Q: How can a nanobody grip a site that mixes greasy helix surfaces, an exposed strand and charges of both signs? The target is a PqqD family protein from Actinomycetes.

Target: MRVRRAPVLDEVVRGEEAVVLVQGQILRVSALAHSVRELTADWTDLGDLAVALAARHGEPEGDPVELLRAVVADLEAAGLVETESPSQP

Starting binder: QVQLVETGGGLVQAGGSLRLSCAASGNISSFNEMGWYRQAPGKQRELVAAISSGGSTKYADSVQGRFTISRDNAKNAVYLQMNSLTPEDTAVYFCNAAKWYDRDKKVFIEYWGQGTQVTVSS

This is the structural model for those sequences.
Amino acid sequence: MRVRRAPVLDEVVRGEEAVVLVQGQILRVSALAHSVRELTADWTDLGDLAVALAARHGEPEGDPVELLRAVVADLEAAGLVETESPSQP
Amino acid sequence: QVQLVETGGGLVQAGGSLRLSCAASGNISSFNEMGWYRQAPGKQRELVAAISSGGSTKYADSVQGRFTISRDNAKNAVYLQMNSLTPEDTAVYFCNAAKWYDRDKKVFIEYWGQGTQVTVSS
Repeated sequence: MRVRRAPVLDEVVRGEEAVVLVQGQILRVSALAHSVRELTADWTDLGDLAVALAARHGEPEGDPVELLRAVVADLEAAGLVETESPSQP
Repeated sequence: QVQLVETGGGLVQAGGSLRLSCAASGNISSFNEMGWYRQAPGKQRELVAAISSGGSTKYADSVQGRFTISRDNAKNAVYLQMNSLTPEDTAVYFCNAAKWYDRDKKVFIEYWGQGTQVTVSS
């Protein structure tokens, strides 16, 4: 799976968090969720993204890849990122 | 698309009651926390009440005993019963919902409704 940030109408960074206006909704995202967008200007592998996020924010409770997958799924549903699965070879 | 939609606001006489409703639309998982904030003209937005998915509640001191928050987890909906209203309760009331992925590391996404006006006349 690869992740790339999606365009948003407006984004205001406050400290490490952000407030984002996208698709008529206002969201406040935590520092880690904001970093997902910062680190994915280009298509980025989910595993590589998890490593980069752990370097910035430390290791989470539980499995870092599964936490990130859940965050990315919700960010995608809100229109903040896009995801791409590899095509079947 | 996730959207929070508030209903139930309006004009009411002092001493009256209103019931606000907020439901999440779209294809989303359940929220860990849902609640209500309000903002009066010239004031900062303040917490009114919050409720966890497990049913634990929290209230601002100014509304304790007069307002009751409840939720329907199956509908991703939250309600605010407002009794004994006074003009000081006049504000725009915002629905709020949050999903937490790691509380220790503060990993979350928080959603806001557009607000519904409540006006309490003297």

A: It has to cover nonpolar surface while finding partners for the polar groups it buries. All structures and outcomes here are model predictions, so experiments might disagree. Numbering is sequential along each chain, with no antibody scheme. Residues mentioned from 99 upward are the binder's, mostly in its CDR3 loop; lower numbers are the target's.

Q: Asp102 hydrogen-bonds to the Glu61 backbone, and Phe108 lies against Glu17, Arg28, Val29 and Ser30. Would D102R/F108V bind less well than the start?

A: Yes, far less well, by prediction. No reliable pose emerges, so contacts cannot show which edit is responsible.

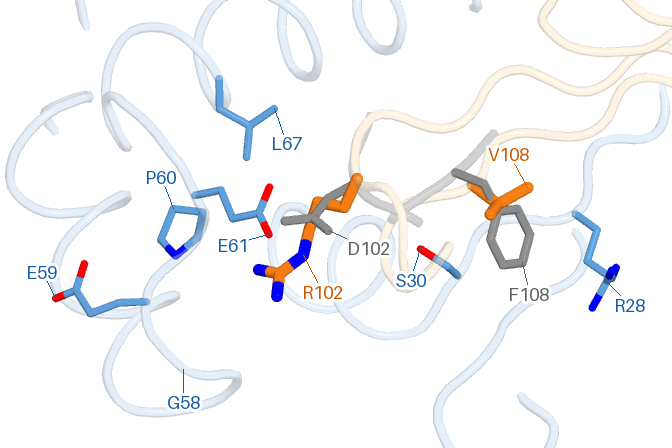
D102R/F108V near target Arg28, Ser30 and Glu61, with old side chains gray, new ones orange and target residues blue. In every panel, a dashed line is a polar contact in that particular model; some don't hold up in repeat predictions, and the text doesn't count them.

Q: Tyr111 rests on Leu27. If we change it along with Phe108, as F108D/Y111N, should we expect improvement?

A: No, expect a steep decline, with no trustworthy placement. Removing both rings may cost too much packing.

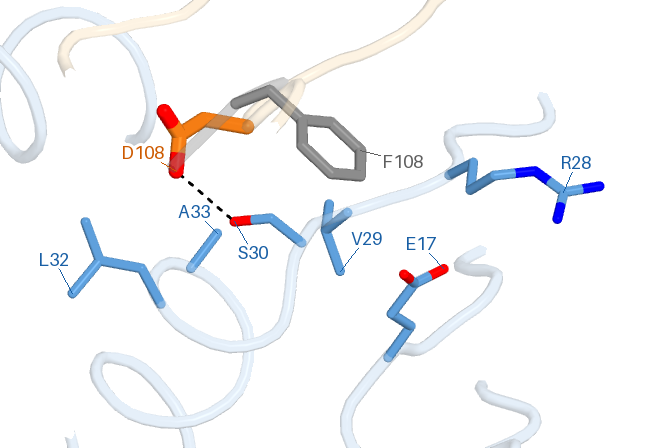
F108D near target Arg28, Ser30 and Leu32.

Q: Tyr101 touches Leu67, Ala70 and Val71 and hydrogen-bonds to Asp74, while Glu110 forms a salt bridge with Arg28. What does Y101F/E110Y do to affinity?

A: It sharply reduces predicted affinity. The pose is uncertain, though the missing hydroxyl and charge are both plausible causes.

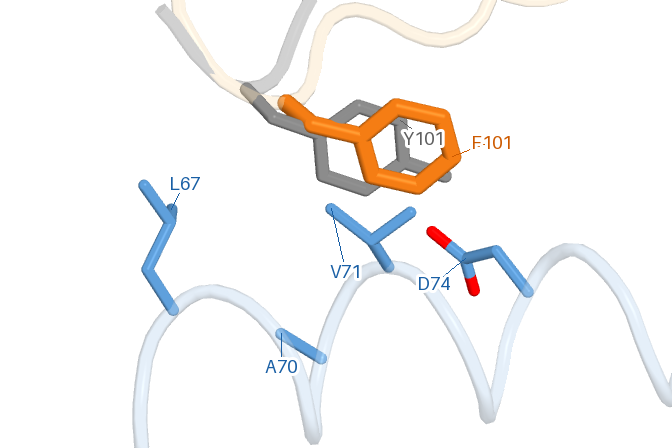
Y101F beside target Leu67, Ala70, Val71 and Asp74.

Q: Lys106 only grazes Ser30. Tell me what K106H does.

A: It leaves predicted affinity about unchanged and is not kept. Histidine also just brushes Ser30, so probably neither side chain contributes much.

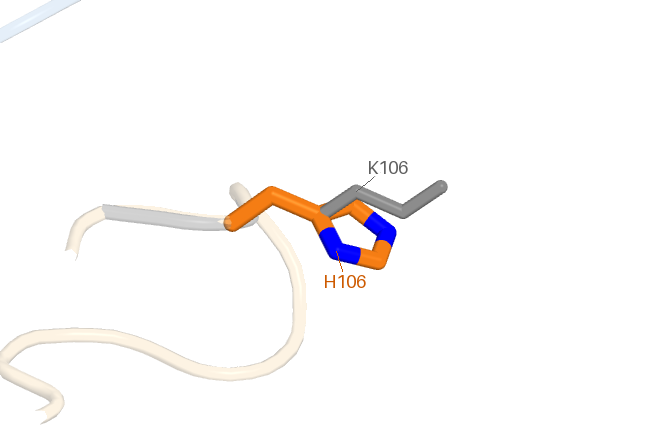
K106H, with no target residue near enough to draw.

Q: Val107 touches Leu32, and Glu110 pairs with Arg28. Does V107K/E110D weaken or strengthen the grip?

A: It greatly weakens the modelled grip, leaving no dependable pose. A charge beside leucine could be costly, as could a shorter reach toward Arg28.

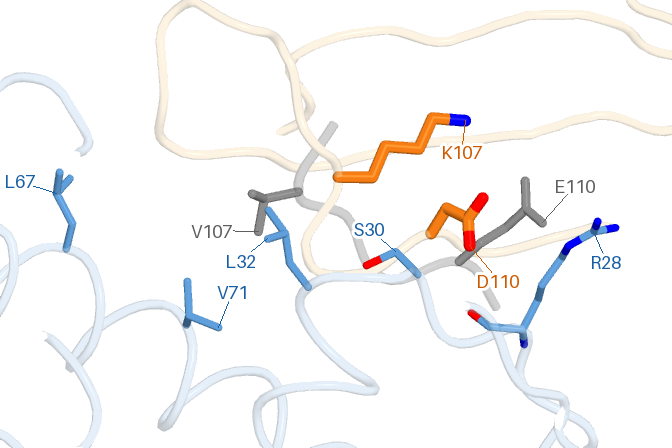
V107K/E110D near target Arg28, Leu32 and Val71.

Q: Back to Phe108 on the Arg28 strand and Tyr111 on Leu27: what happens with F108Y/Y111K?

A: Predicted binding gets much weaker. Without a credible pose, contacts offer no explanation.

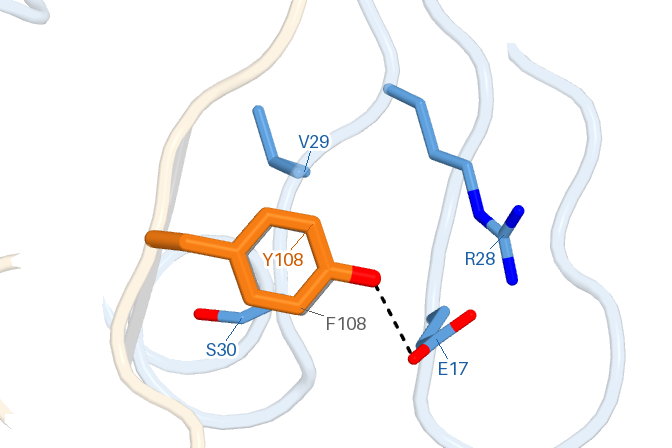
F108Y near target Glu17, Arg28, Val29 and Ser30.

Q: Would F108D alone, replacing the ring on that strand, bind less well than the running best?

A: Yes, it is predicted to bind less well. Asp108 keeps the backbone bond to Ser30 and hydrogen-bonds to the Leu32 and Ala33 backbones, which apparently cannot repay the lost strand packing. The drop is smaller than with F108D/Y111N, suggesting Y111N adds harm.

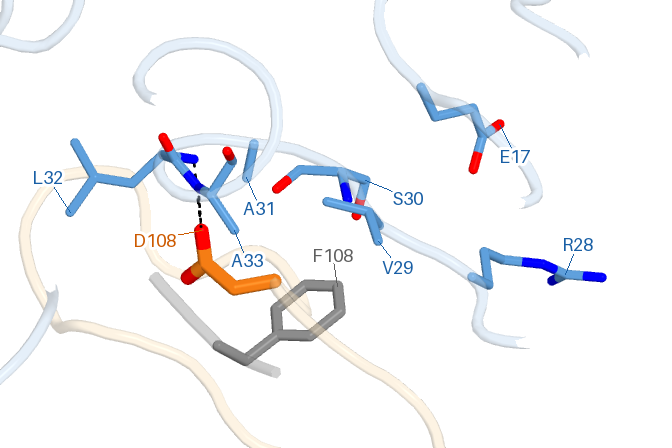
F108D among target Arg28, Ser30, Leu32 and Ala33.

Q: Should we expect improvement from F108Y alone, at the same spot?

A: No, expect a decline. Tyr108 retains Val29 and Ser30 and hydrogen-bonds to Glu17, but like aspartate it stops packing against Glu17 and Arg28, a possible shared cause. F108Y/Y111K fares worse still, so Tyr111 again seems useful.

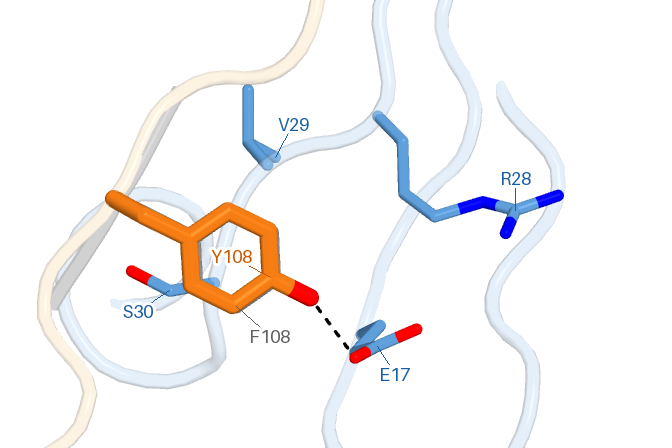
F108Y beside target Glu17, Arg28, Val29 and Ser30.

Q: Ile109 sits against Asp74 and Leu75, and Asp102 bonds to the Glu61 backbone. What does D102N/I109V do to affinity?

A: It reduces computed affinity greatly, conservative as both edits look. No convincing pose remains to explain why.

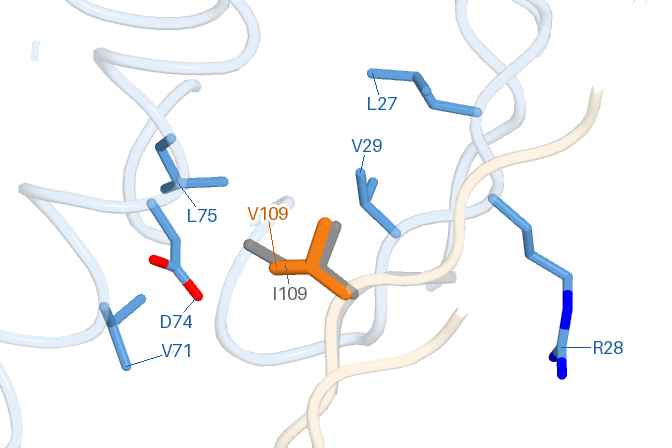
I109V near target Val29, Asp74 and Leu75.

Q: Tyr101 lies along the Asp74 helix, with Asp102 by Glu61. Tell me what Y101A/D102W does.

A: It lowers predicted affinity steeply, and the placement is unreliable. Lost helix contact or tryptophan's bulk might be responsible.

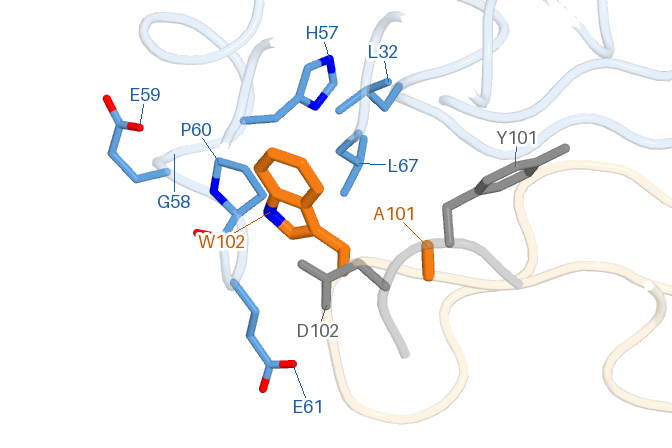
Y101A/D102W laid onto the earlier design's pose, near target Pro60, Glu61 and Leu67.

Q: Again taking Asp102 by Glu61 and Ile109 on Asp74 and Leu75, does D102Y/I109A weaken or strengthen the grip?

A: It weakens the expected grip severely, with no settled pose. Alanine may leave a gap, but every round changing Asp102 also changes something else, so blame stays unclear. The start remains the running best.

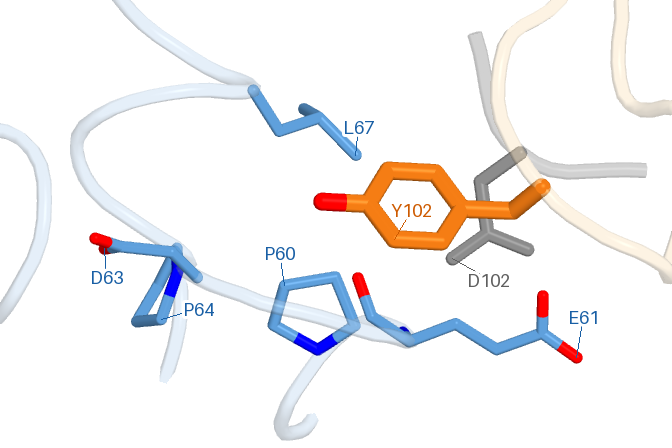
D102Y laid onto the earlier design's pose, near target Glu61, Pro64 and Leu67.

Q: Tyr101 hydrogen-bonds to Asp74, and Asp104 sits near the like-charged Glu61. What happens with Y101R/D104E?

A: Predicted binding improves, and this becomes the running best. Arg101 gives up Leu67 and Val71, keeps Ala70 and forms a salt bridge with Asp74, while Glu104 remains near Glu61. Elsewhere, Lys99 gains packing against Asp74 and the Lys106 backbone bonds to Ser30. The new charge pair is a plausible reason, though neither edit is tested alone.

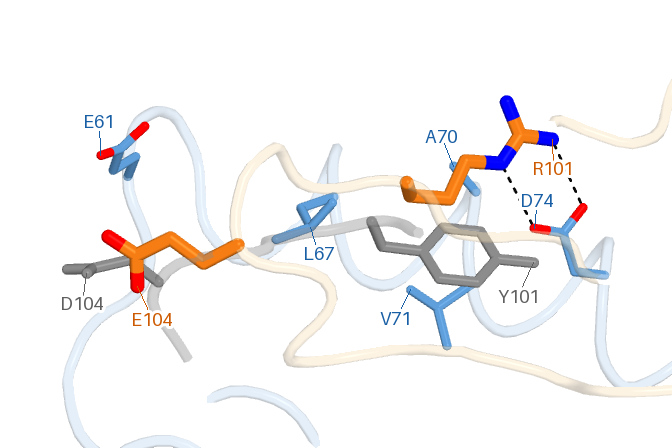
Y101R/D104E near target Glu61, Ala70 and Asp74.

Q: In that design Val107 touches Leu32 and Val71. Would V107F bind less well?

A: No, it is predicted to bind better, and it is carried forward. Phe107 keeps those neighbors and reaches Ala33, Asp74 and Leu75. The larger ring probably fills a mostly nonpolar hollow between the helices.

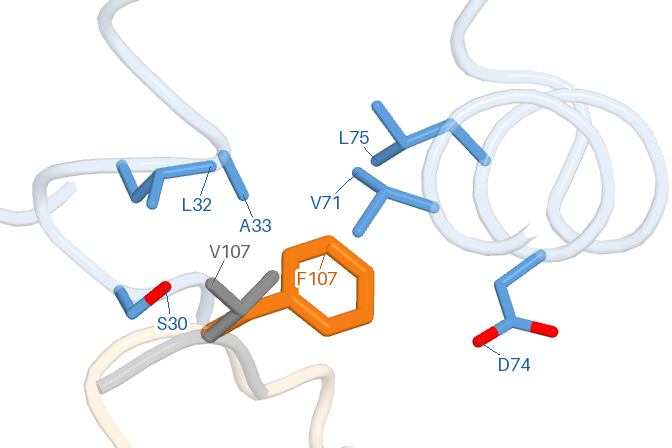
V107F among target Leu32, Ala33, Val71 and Leu75.

Q: Glu104 now has no lasting contact, and Lys106 bonds to Ser30 through its backbone. Should we expect E104Y/K106G to help?

A: Yes, improvement is expected, and both edits join the running best. Tyr104 nestles against Leu32, Pro60, Leu67, Leu68 and Val71, and Gly106 keeps the Ser30 bond. Arg103 gains a backbone bond with Glu61 and leans on Glu61 and Leu67. Covering that greasy patch likely helps, though glycine's flexibility may contribute.

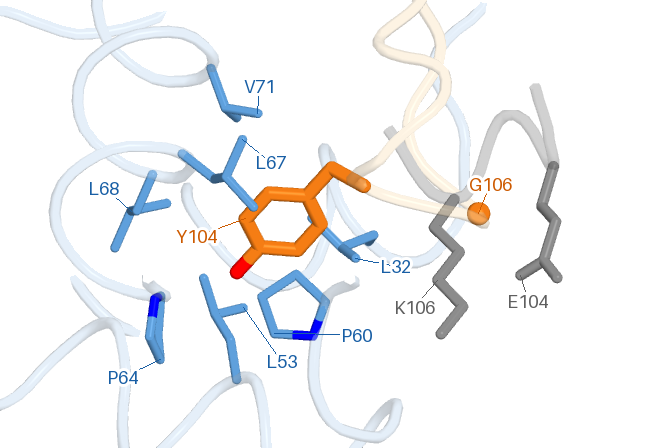
E104Y/K106G, with the old binder laid onto the new pose, near target Leu32, Pro60, Leu67 and Leu68.

Q: Phe107 occupies its hollow, and Ile109 touches Asp74, Leu75 and Ala78. What does F107W/I109Y do to affinity?

A: It cuts predicted affinity sharply. Trp107 loses Asp74, Tyr109 trades Leu75 and Ala78 for Val29, and the Trp112 backbone loses a bond to Gln25. Together the larger rings may overcrowd the space.

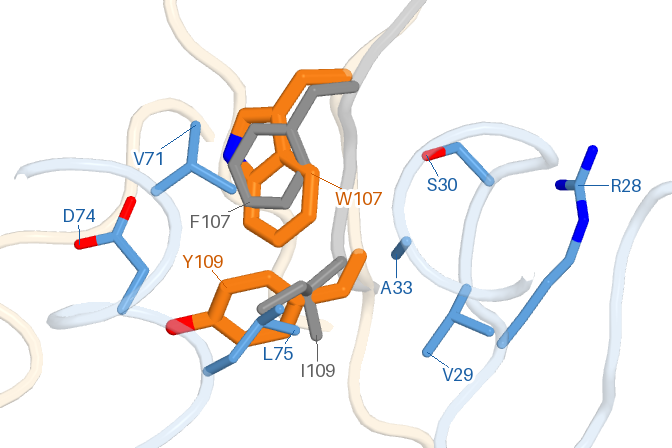
F107W/I109Y near target Val29, Ala33, Asp74 and Leu75.

Q: Glu110 meets Arg28 through packing, a salt bridge and backbone pairing. Tell me what E110G does.

A: It lowers computed affinity. Gly110 retains only the backbone pairing, suggesting the side chain matters, although glycine may also loosen the strand.

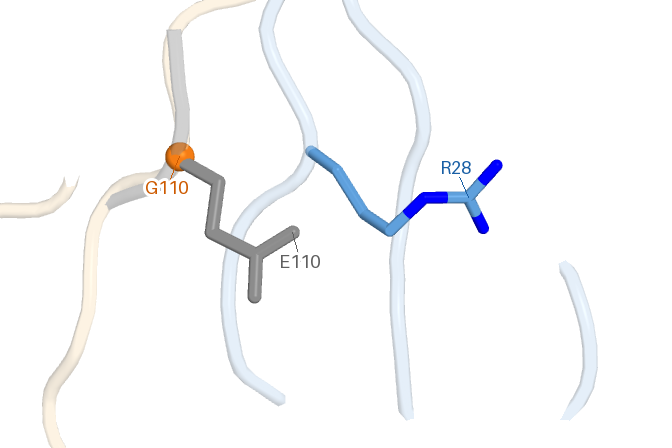
E110G beside target Arg28.

Q: Gly106 bonds to Ser30, and Phe107 sits between the Leu32 and Leu75 helices. Does G106A/F107E weaken or strengthen the grip?

A: It weakens the predicted grip greatly. Ala106 only skims Ser30. Glu107 still touches Leu32 and Val71, but loses Ala33 and Leu75 and brings negative charge near Asp74. An acid probably suits this hollow poorly, though alanine's share is unknown.

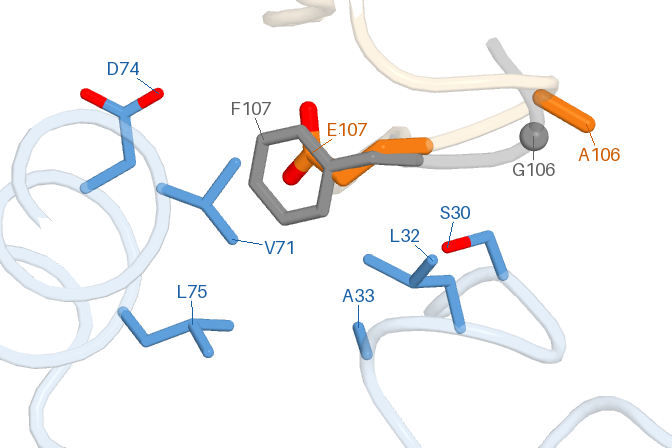
G106A/F107E near target Ser30, Leu32, Val71 and Asp74.

Q: Which design comes out best overall?

A: The one carrying Y101R/D104Y/K106G/V107F, predicted to bind far better than the start, with a confidently modelled interface: QVQLVETGGGLVQAGGSLRLSCAASGNISSFNEMGWYRQAPGKQRELVAAISSGGSTKYADSVQGRFTISRDNAKNAVYLQMNSLTPEDTAVYFCNAAKWRDRYKGFFIEYWGQGTQVTVSS

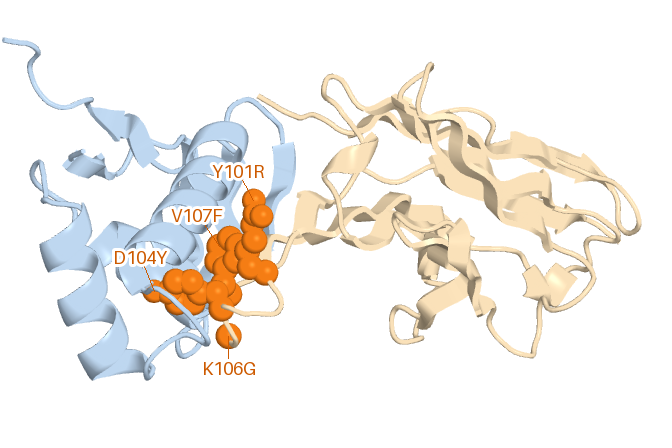
The whole final complex, target pale blue and binder pale orange, with side chains that differ from the start as orange spheres.

Q: What does this target want from a binder?

A: The predictions favor backbone pairing along its exposed strand, with binder Phe108, Glu110 and framework Trp112 facing target Ser30, Arg28 and Ile26. They prefer phenylalanine to tyrosine or aspartate at 108, glutamate at 110 for Arg28, and apparently tyrosine at 111 over Leu27.

On the helices they favor nonpolar bulk that fits: phenylalanine at 107 and, judging from paired edits, tyrosine at 104 and isoleucine at 109. The best design also offers Arg101 to Asp74 and bonds the Gly106 backbone to Ser30. The predictions disfavor stripping the side chain from 110 and, less certainly because the edits come in pairs, putting charge at 107, enlarging 107 and 109 together, shrinking 109 or replacing Asp102.